# Redesigning a nanobody against a bacterial globin

The target is a bacterial globin domain-containing protein, possibly one domain of a longer chain.

Target sequence: MSPDTTTHVQTSWEKIKPISEQAAQLFYGRLFEVYPEVRPMFKGDMKAQGRMLMAILSNAVDSLNKLEAIVQPVKNMGARHAGYGVNPGDYDKVAAALLWTLGQGLGDDFTPEVKAAWVEVYTLLADTMQAGAAEQAV

Starting nanobody: QWQLVESGGGLVQAGGSLRLSCTASGFPFSLYVMGWYRQTAGNEREWVAFITGGGDAEYADSVKGRFTISRDNAKNTVYLQMNSLKPEDTAVYYCAANEGIFAGPSWGQGTPVTVSS

Modelled complex:
Amino acid sequence: MSPDTTTHVQTSWEKIKPISEQAAQLFYGRLFEVYPEVRPMFKGDMKAQGRMLMAILSNAVDSLNKLEAIVQPVKNMGARHAGYGVNPGDYDKVAAALLWTLGQGLGDDFTPEVKAAWVEVYTLLADTMQAGAAEQAV
Amino acid sequence: QWQLVESGGGLVQAGGSLRLSCTASGFPFSLYVMGWYRQTAGNEREWVAFITGGGDAEYADSVKGRFTISRDNAKNTVYLQMNSLKPEDTAVYYCAANEGIFAGPSWGQGTPVTVSS
Repeated sequence: MSPDTTTHVQTSWEKIKPISEQAAQLFYGRLFEVYPEVRPMFKGDMKAQGRMLMAILSNAVDSLNKLEAIVQPVKNMGARHAGYGVNPGDYDKVAAALLWTLGQGLGDDFTPEVKAAWVEVYTLLADTMQAGAAEQAV
Repeated sequence: QWQLVESGGGLVQAGGSLRLSCTASGFPFSLYVMGWYRQTAGNEREWVAFITGGGDAEYADSVKGRFTISRDNAKNTVYLQMNSLKPEDTAVYYCAANEGIFAGPSWGQGTPVTVSS
């Protein structure tokens, strides 16, 4: 992954962090609107869930500087998610809601270059998780 | 195998302090958002605090200014310093490790905290 891709994602994420609560609301709102079938997976305080989502995403973005160190952990995470019942199509649902949310939060700053960078990063992480799931399959 | 083991709970008088610890094994600790939740009888678990691998912390409004979450990545340990404790802080406190948008947290066994008046 190029340094430009990492820079685009990390720089744009710094613009999202100050609006974390709104970004989480946009994400879950979009996700549940387009994919209502996932709503039962989310219970309890949605404000706390939103803060947790933003913290998980921030952690992932920060880890882009050390990708080789996270490959095996991300594979292991993917295998555990498959054990929880997460299907490959669910990653696409999250990708769609996330990209839409970034577009809303960044406005004109969500350029084709920034969008392409986010697609590249998400695709790499999702493919790595699914590779880990496939390695554990019977 | 993942394990989260909480410790440090107990009985304390109102106004007192406790420090909870949670030691993790079986996963790359620094890559996970670690958190604390608490639960009273008959209620769902309530989020208390979380901390990113890089050390950025967030708190529930009910504990902000009184509780401090911290982590020592070298020891795979997350802490909750609880000051100015109130009877309403009485709960079982759970350490949590969060790894994904779809998966709920992985939980420890819980450590009971009782705050007496």

The site is mostly helical, mixing nonpolar target residues (F42, M52, I56, P73, M77) with polar and charged ones (K17, N59, R80, Y84). Numbering is sequential along each chain, not an antibody scheme.

All structures and binding effects here are computed, not measured. Each candidate is built on the template, the best design so far. The first template is the starting nanobody, which has no reliable modelled pose.

## Candidate 1

The nanobody's swaps are G to N at position 53 in CDR2, with I to L at 101 and A to S at 103 in CDR3. Predicted binding is weaker. Neither design docks reliably, so contacts cannot explain why.

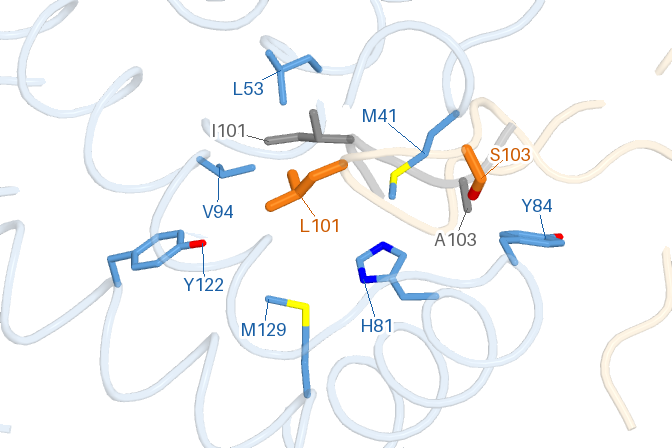
I to L at 101 and A to S at 103 near target L53 and Y84, with old side chains gray, new ones orange and target residues blue. Here and below, any dashes link polar atoms that lie close in one sampled model; the text goes by what most predictions agree on, which may be fewer bonds.

## Candidate 2

CDR1 takes V to M at position 33, a longer nonpolar side chain. The candidate is inferior by the score, and its pose is too uncertain to interpret.

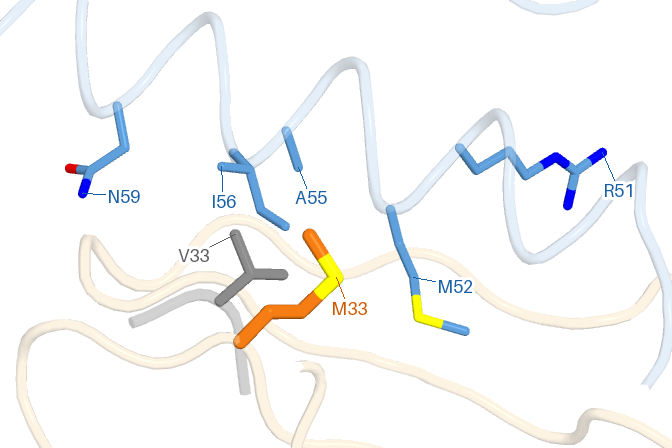
V to M at 33, beside target M52, A55 and I56.

## Candidate 3

T to Q at position 52 puts an amide in CDR2. This design is predicted to bind worse, again without a dependable pose.

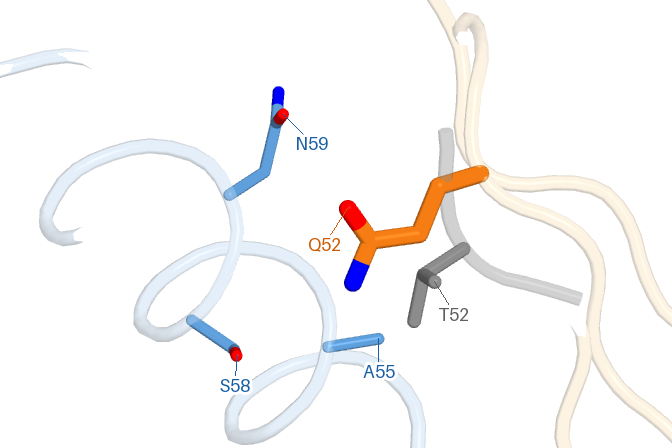
T to Q at 52, with target A55, S58 and N59.

## Candidate 4

The swaps are T to S at position 52, G to R at 54 and, in CDR3, F to L at 102. Predicted binding weakens and placement remains unresolved. The starting nanobody stays the template.

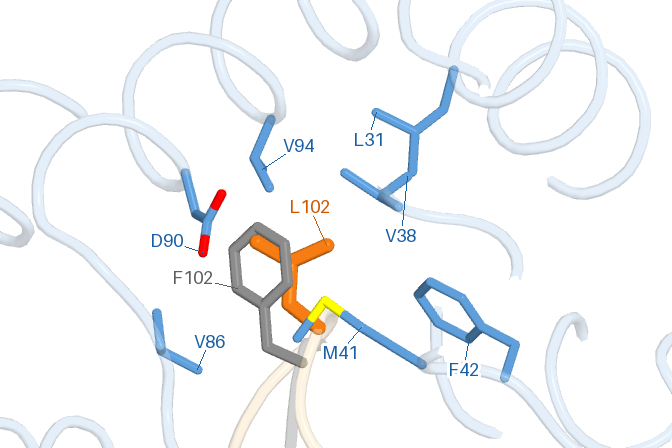
F to L at 102, near target M41, F42 and V86.

## Candidate 5

P to D at position 28 replaces a rigid CDR1 residue with an acidic one. The candidate is predicted to bind more tightly and becomes the template. A credible pose appears, with D28 against target P73. Added loop freedom or the new charge may help.

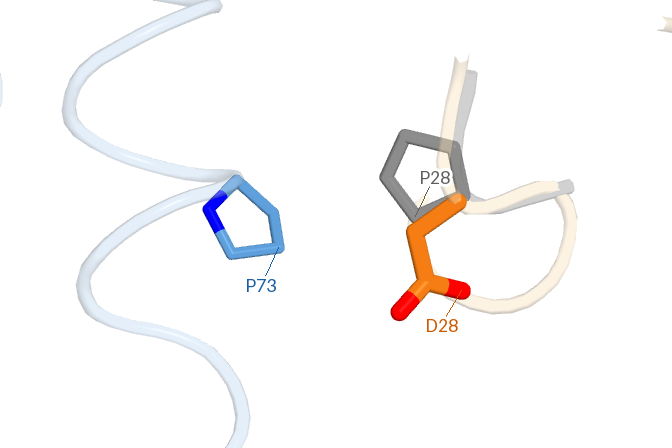
P to D at 28, beside target P73.

## Candidate 6

The swaps are G to N at position 53, E to D at 99 and I to L at 101. In the template, G53's backbone hydrogen-bonds to target N59, CDR3's E99 bonds with target R80 and Y84, and I101 touches target F27, L53 and V94.

The result is inferior by the score. The pose becomes uncertain, and no single swap can be blamed.

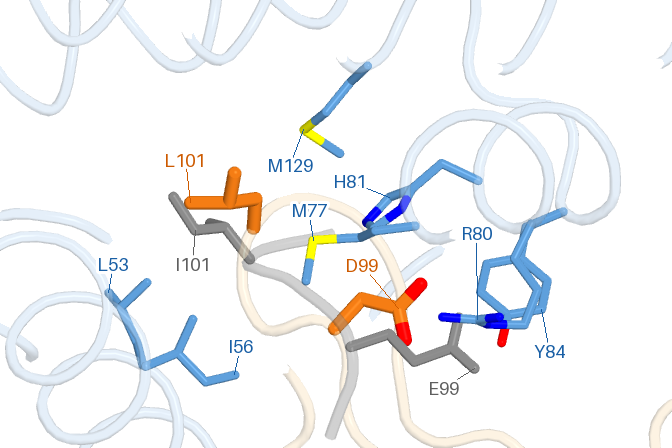
I to L at 101 and E to D at 99, near target L53, R80 and Y84.

## Candidate 7

CDR3 takes N to F at position 98, E to Q at 99 and I to W at 101. N98 lies against target M52 and I56, E99 pairs with target R80, and I101 has nonpolar neighbours.

Predicted binding is far weaker, with no settled pose. Added bulk and the lost charge are both plausible causes.

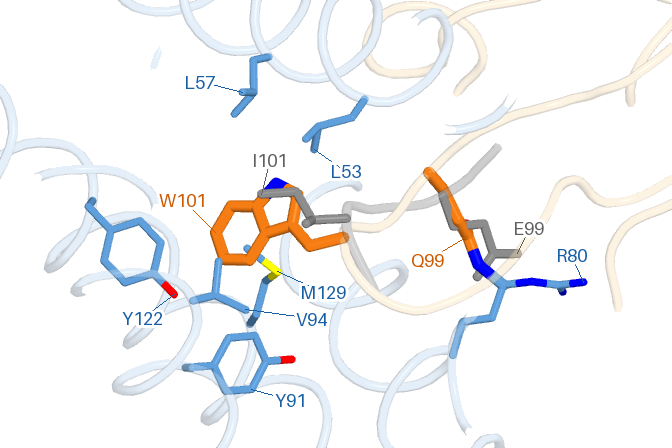
I to W at 101 and E to Q at 99, near target L53, R80 and V94.

## Candidate 8

Y to F at position 32 removes the hydroxyl from a CDR1 ring touching target M77. Superior by the score, this becomes the template.

F32 rests on target R80, which gains a salt bridge to binder D28. Binder L31 picks up target M77, while binder F50 leaves target A55. Losing the hydroxyl probably lets CDR1 settle differently against this helix.

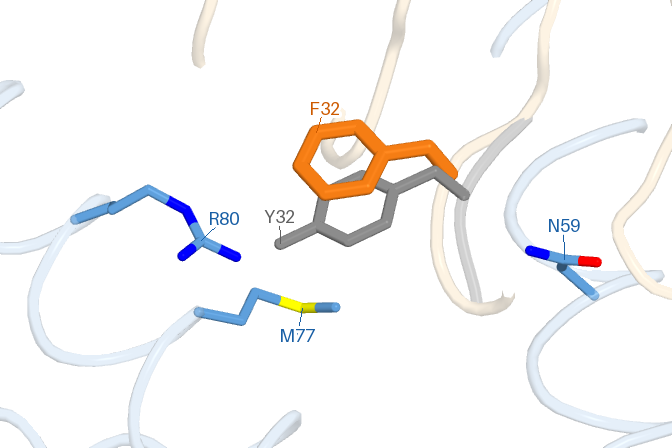
Y to F at 32, with target N59, M77 and R80.

## Candidate 9

The swaps are D to I at position 28, L to W at 31 and G to T at 53. D28 bonds with target N76 and R80, L31 touches target P73 and M77, and the L31 and G53 backbones hold target N59.

The design is predicted to bind far worse and cannot be placed reliably. Isoleucine cannot make aspartate's polar bonds, and tryptophan may crowd the helix.

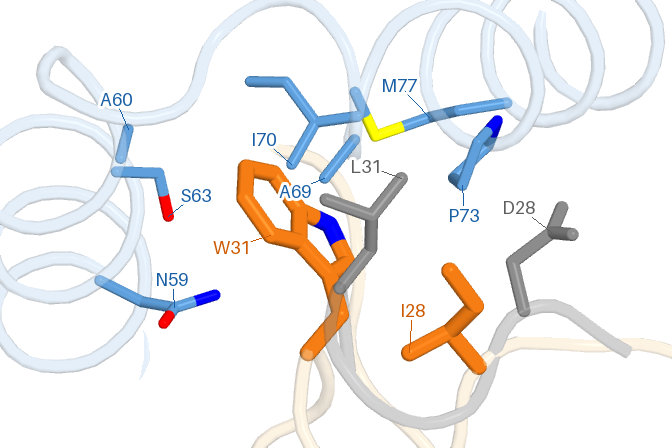
L to W at 31 and D to I at 28, near target I70, P73 and M77.

## Candidate 10

F to W at position 102 enlarges a ring touching target M41, F42, V86, D90 and V94. Predicted binding is essentially unchanged, so the template stays.

W102 gains target H81 and Y91 but loses F42, and target M77 trades binder L31 for E99. These changes may cancel out.

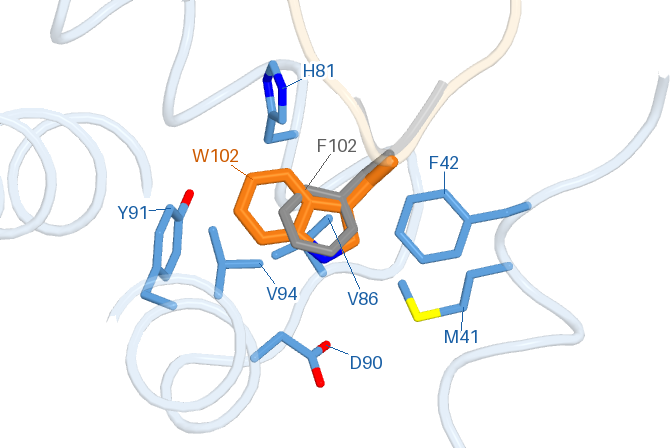
F to W at 102, among target M41, F42, H81 and Y91.

## Candidate 11

The swaps are V to Y at position 33, G to R at 54 and D to I at 56. V33 sits against target M52, A55, I56 and N59, and G54 grazes that asparagine. D56 forms a salt bridge with target K17, though near the like-charged target D62.

The candidate is far inferior by the score and lacks a trustworthy pose. Crowding at 33 or losing the bridge could contribute.

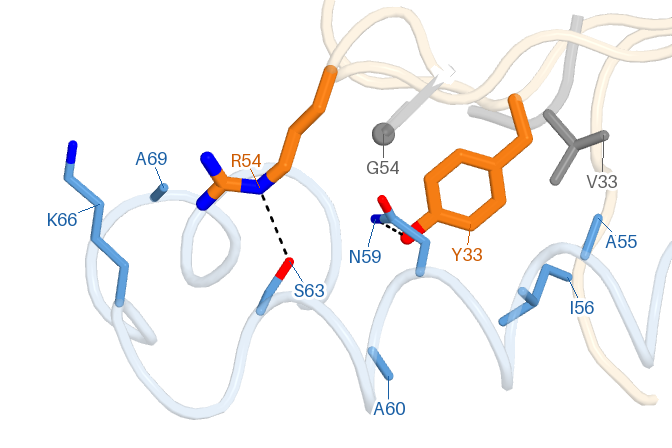
V to Y at 33 and G to R at 54, near target A55, I56 and N59.

## Candidate 12

The swaps are S to I at position 30 in CDR1, N to Q at 98 and E to D at 99. S30 brushes target N59, N98 touches target M52, and E99 engages target R80, H81 and Y84.

Predicted binding is stronger, and all three carry forward. I30's backbone hydrogen-bonds to target N59, and Q98 keeps target M52. D99 retains the bonds to target R80 and Y84 and touches M77, while binder I101 shifts from target F27 to Y28. The shorter acid may fit well here, but it also appears in candidate 6, so credit belongs to the combination.

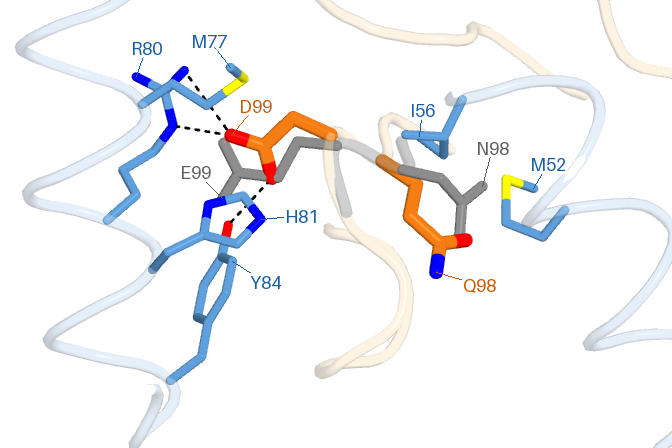
E to D at 99 and N to Q at 98, with target M52, R80 and Y84.

## Candidate 13

The swaps are L to Y at position 31, F to Y at 32 and D to E at 99. L31 touches target P73 and V74, while F32 and D99 both meet target R80.

This design is predicted to bind far more weakly. Y31 touches target I70 and P73, and Y32 and E99 both bond with target R80. Elsewhere, binder D56 loses its bridge to target K17 and CDR3 contacts rearrange, suggesting an unfavourable shift across the interface.

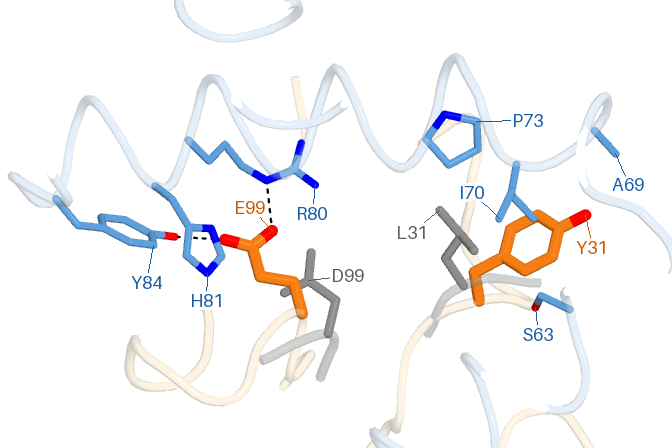
D to E at 99 and L to Y at 31, near target I70, P73 and R80.

## Candidate 14

The swaps are G to S at position 53, F to G at 102 and A to S at 103. G53's backbone bonds to target N59, F102 touches target M41, F42, H81, Y84 and V86, and A103 meets target Y84.

The candidate is predicted to bind better and becomes the template. S53 adds a side-chain hydrogen bond to target N59, S103 keeps target Y84, and G102 only skims target M41. New backbone hydrogen bonds link binder F32 to target N59 and binder D99 to target H81. Together with a more flexible CDR3, these bonds may outweigh the lost ring.

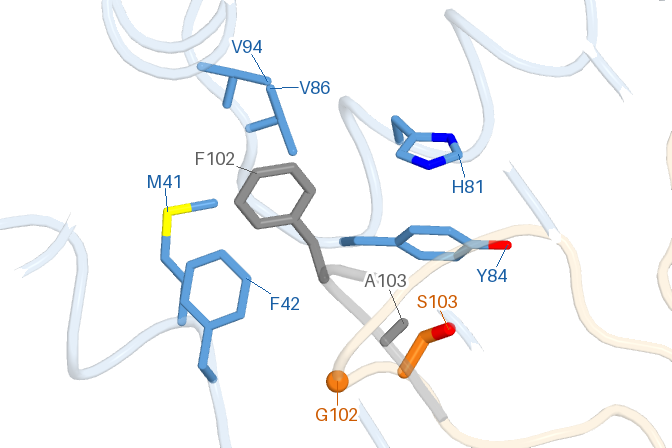
F to G at 102 and A to S at 103, near target M41, H81 and Y84.

## Candidate 15

I to Y at position 101 replaces a side chain nestled among target F42, Q49, M52 and L53. Predicted binding is much weaker. Y101 keeps only target F42 and L53, suggesting that a large, polar-tipped ring fits this mostly nonpolar spot poorly.

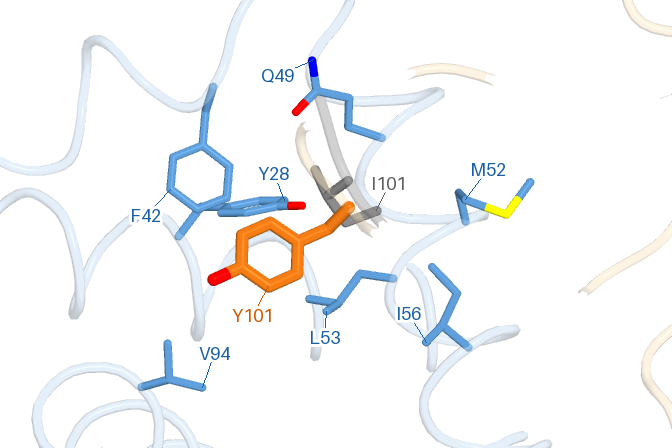
I to Y at 101, among target F42, Q49, M52 and L53.

## Candidate 16

The swaps are F to Y at position 27 in CDR1, S to R at 53 and G to L at 102. Binder F27 touches target N76, S53 hydrogen-bonds to target N59, and G102 grazes target M41.

The result is far inferior by the score. R53 bonds with target D62 and S63 and L102 reaches target F42, but Y27 has no lasting contact. R53 also lacks serine's side-chain bond to target N59 and approaches the positive target K66. These costs may exceed the gains.

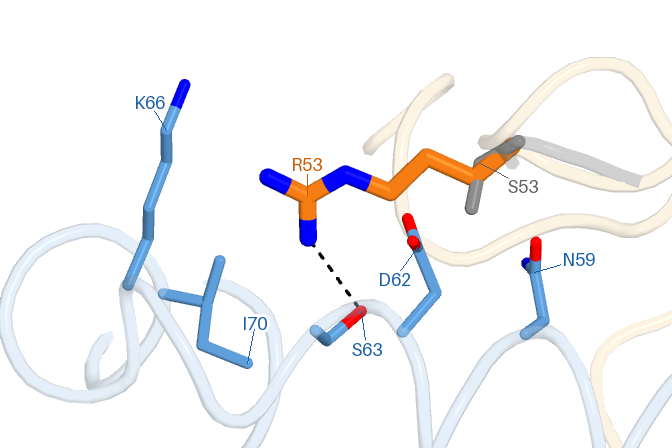
S to R at 53, near target N59, D62, S63 and K66.

## The resulting design

Candidate 14 is the best overall and is predicted to bind far better than the start. It carries the swaps from candidates 5, 8, 12 and 14.

Final sequence: QWQLVESGGGLVQAGGSLRLSCTASGFDFILFVMGWYRQTAGNEREWVAFITSGGDAEYADSVKGRFTISRDNAKNTVYLQMNSLKPEDTAVYYCAAQDGIGSGPSWGQGTPVTVSS

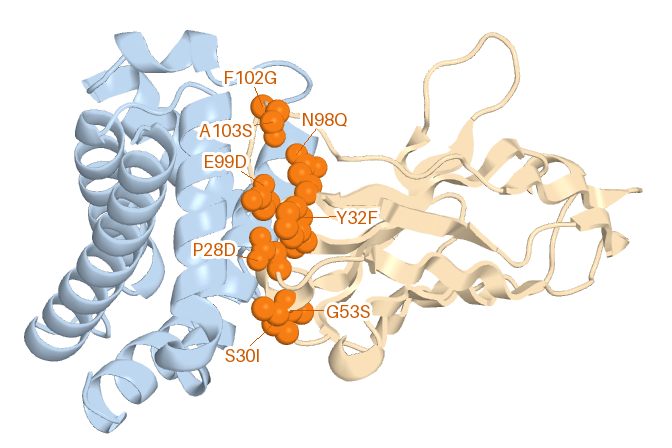
The final complex, with the target pale blue, the binder pale orange and side chains that differ from the start as orange spheres.

## What this target wants

In CDR1, the predictions favor aspartate at 28 and phenylalanine at 32, both meeting target R80 and each supported by a single swap. Modest nonpolar side chains suit 31 (leucine, on target P73, V74 and M77) and 33 (valine, on target M52, A55 and I56).

In CDR2, the favored design has a small hydroxyl at 53 for target N59 and an acid at 56 for target K17. Nearby, binder W47, F50 and T52 together cover target R51, M52 and A55.

In CDR3, it places glutamine at 98 on target M52, a short acid at 99 by target R80 and Y84, isoleucine at 101 against target F42 and L53, and serine at 103 on target Y84. Position 102 needs no ring in this setting.

The predictions disfavor methionine at 33, glutamine at 52 and especially tyrosine at 101. Large aromatics at 31, arginine at 53 and removing the acids at 28, 56 or 99 also look unfavourable, though that evidence comes only from combined swaps.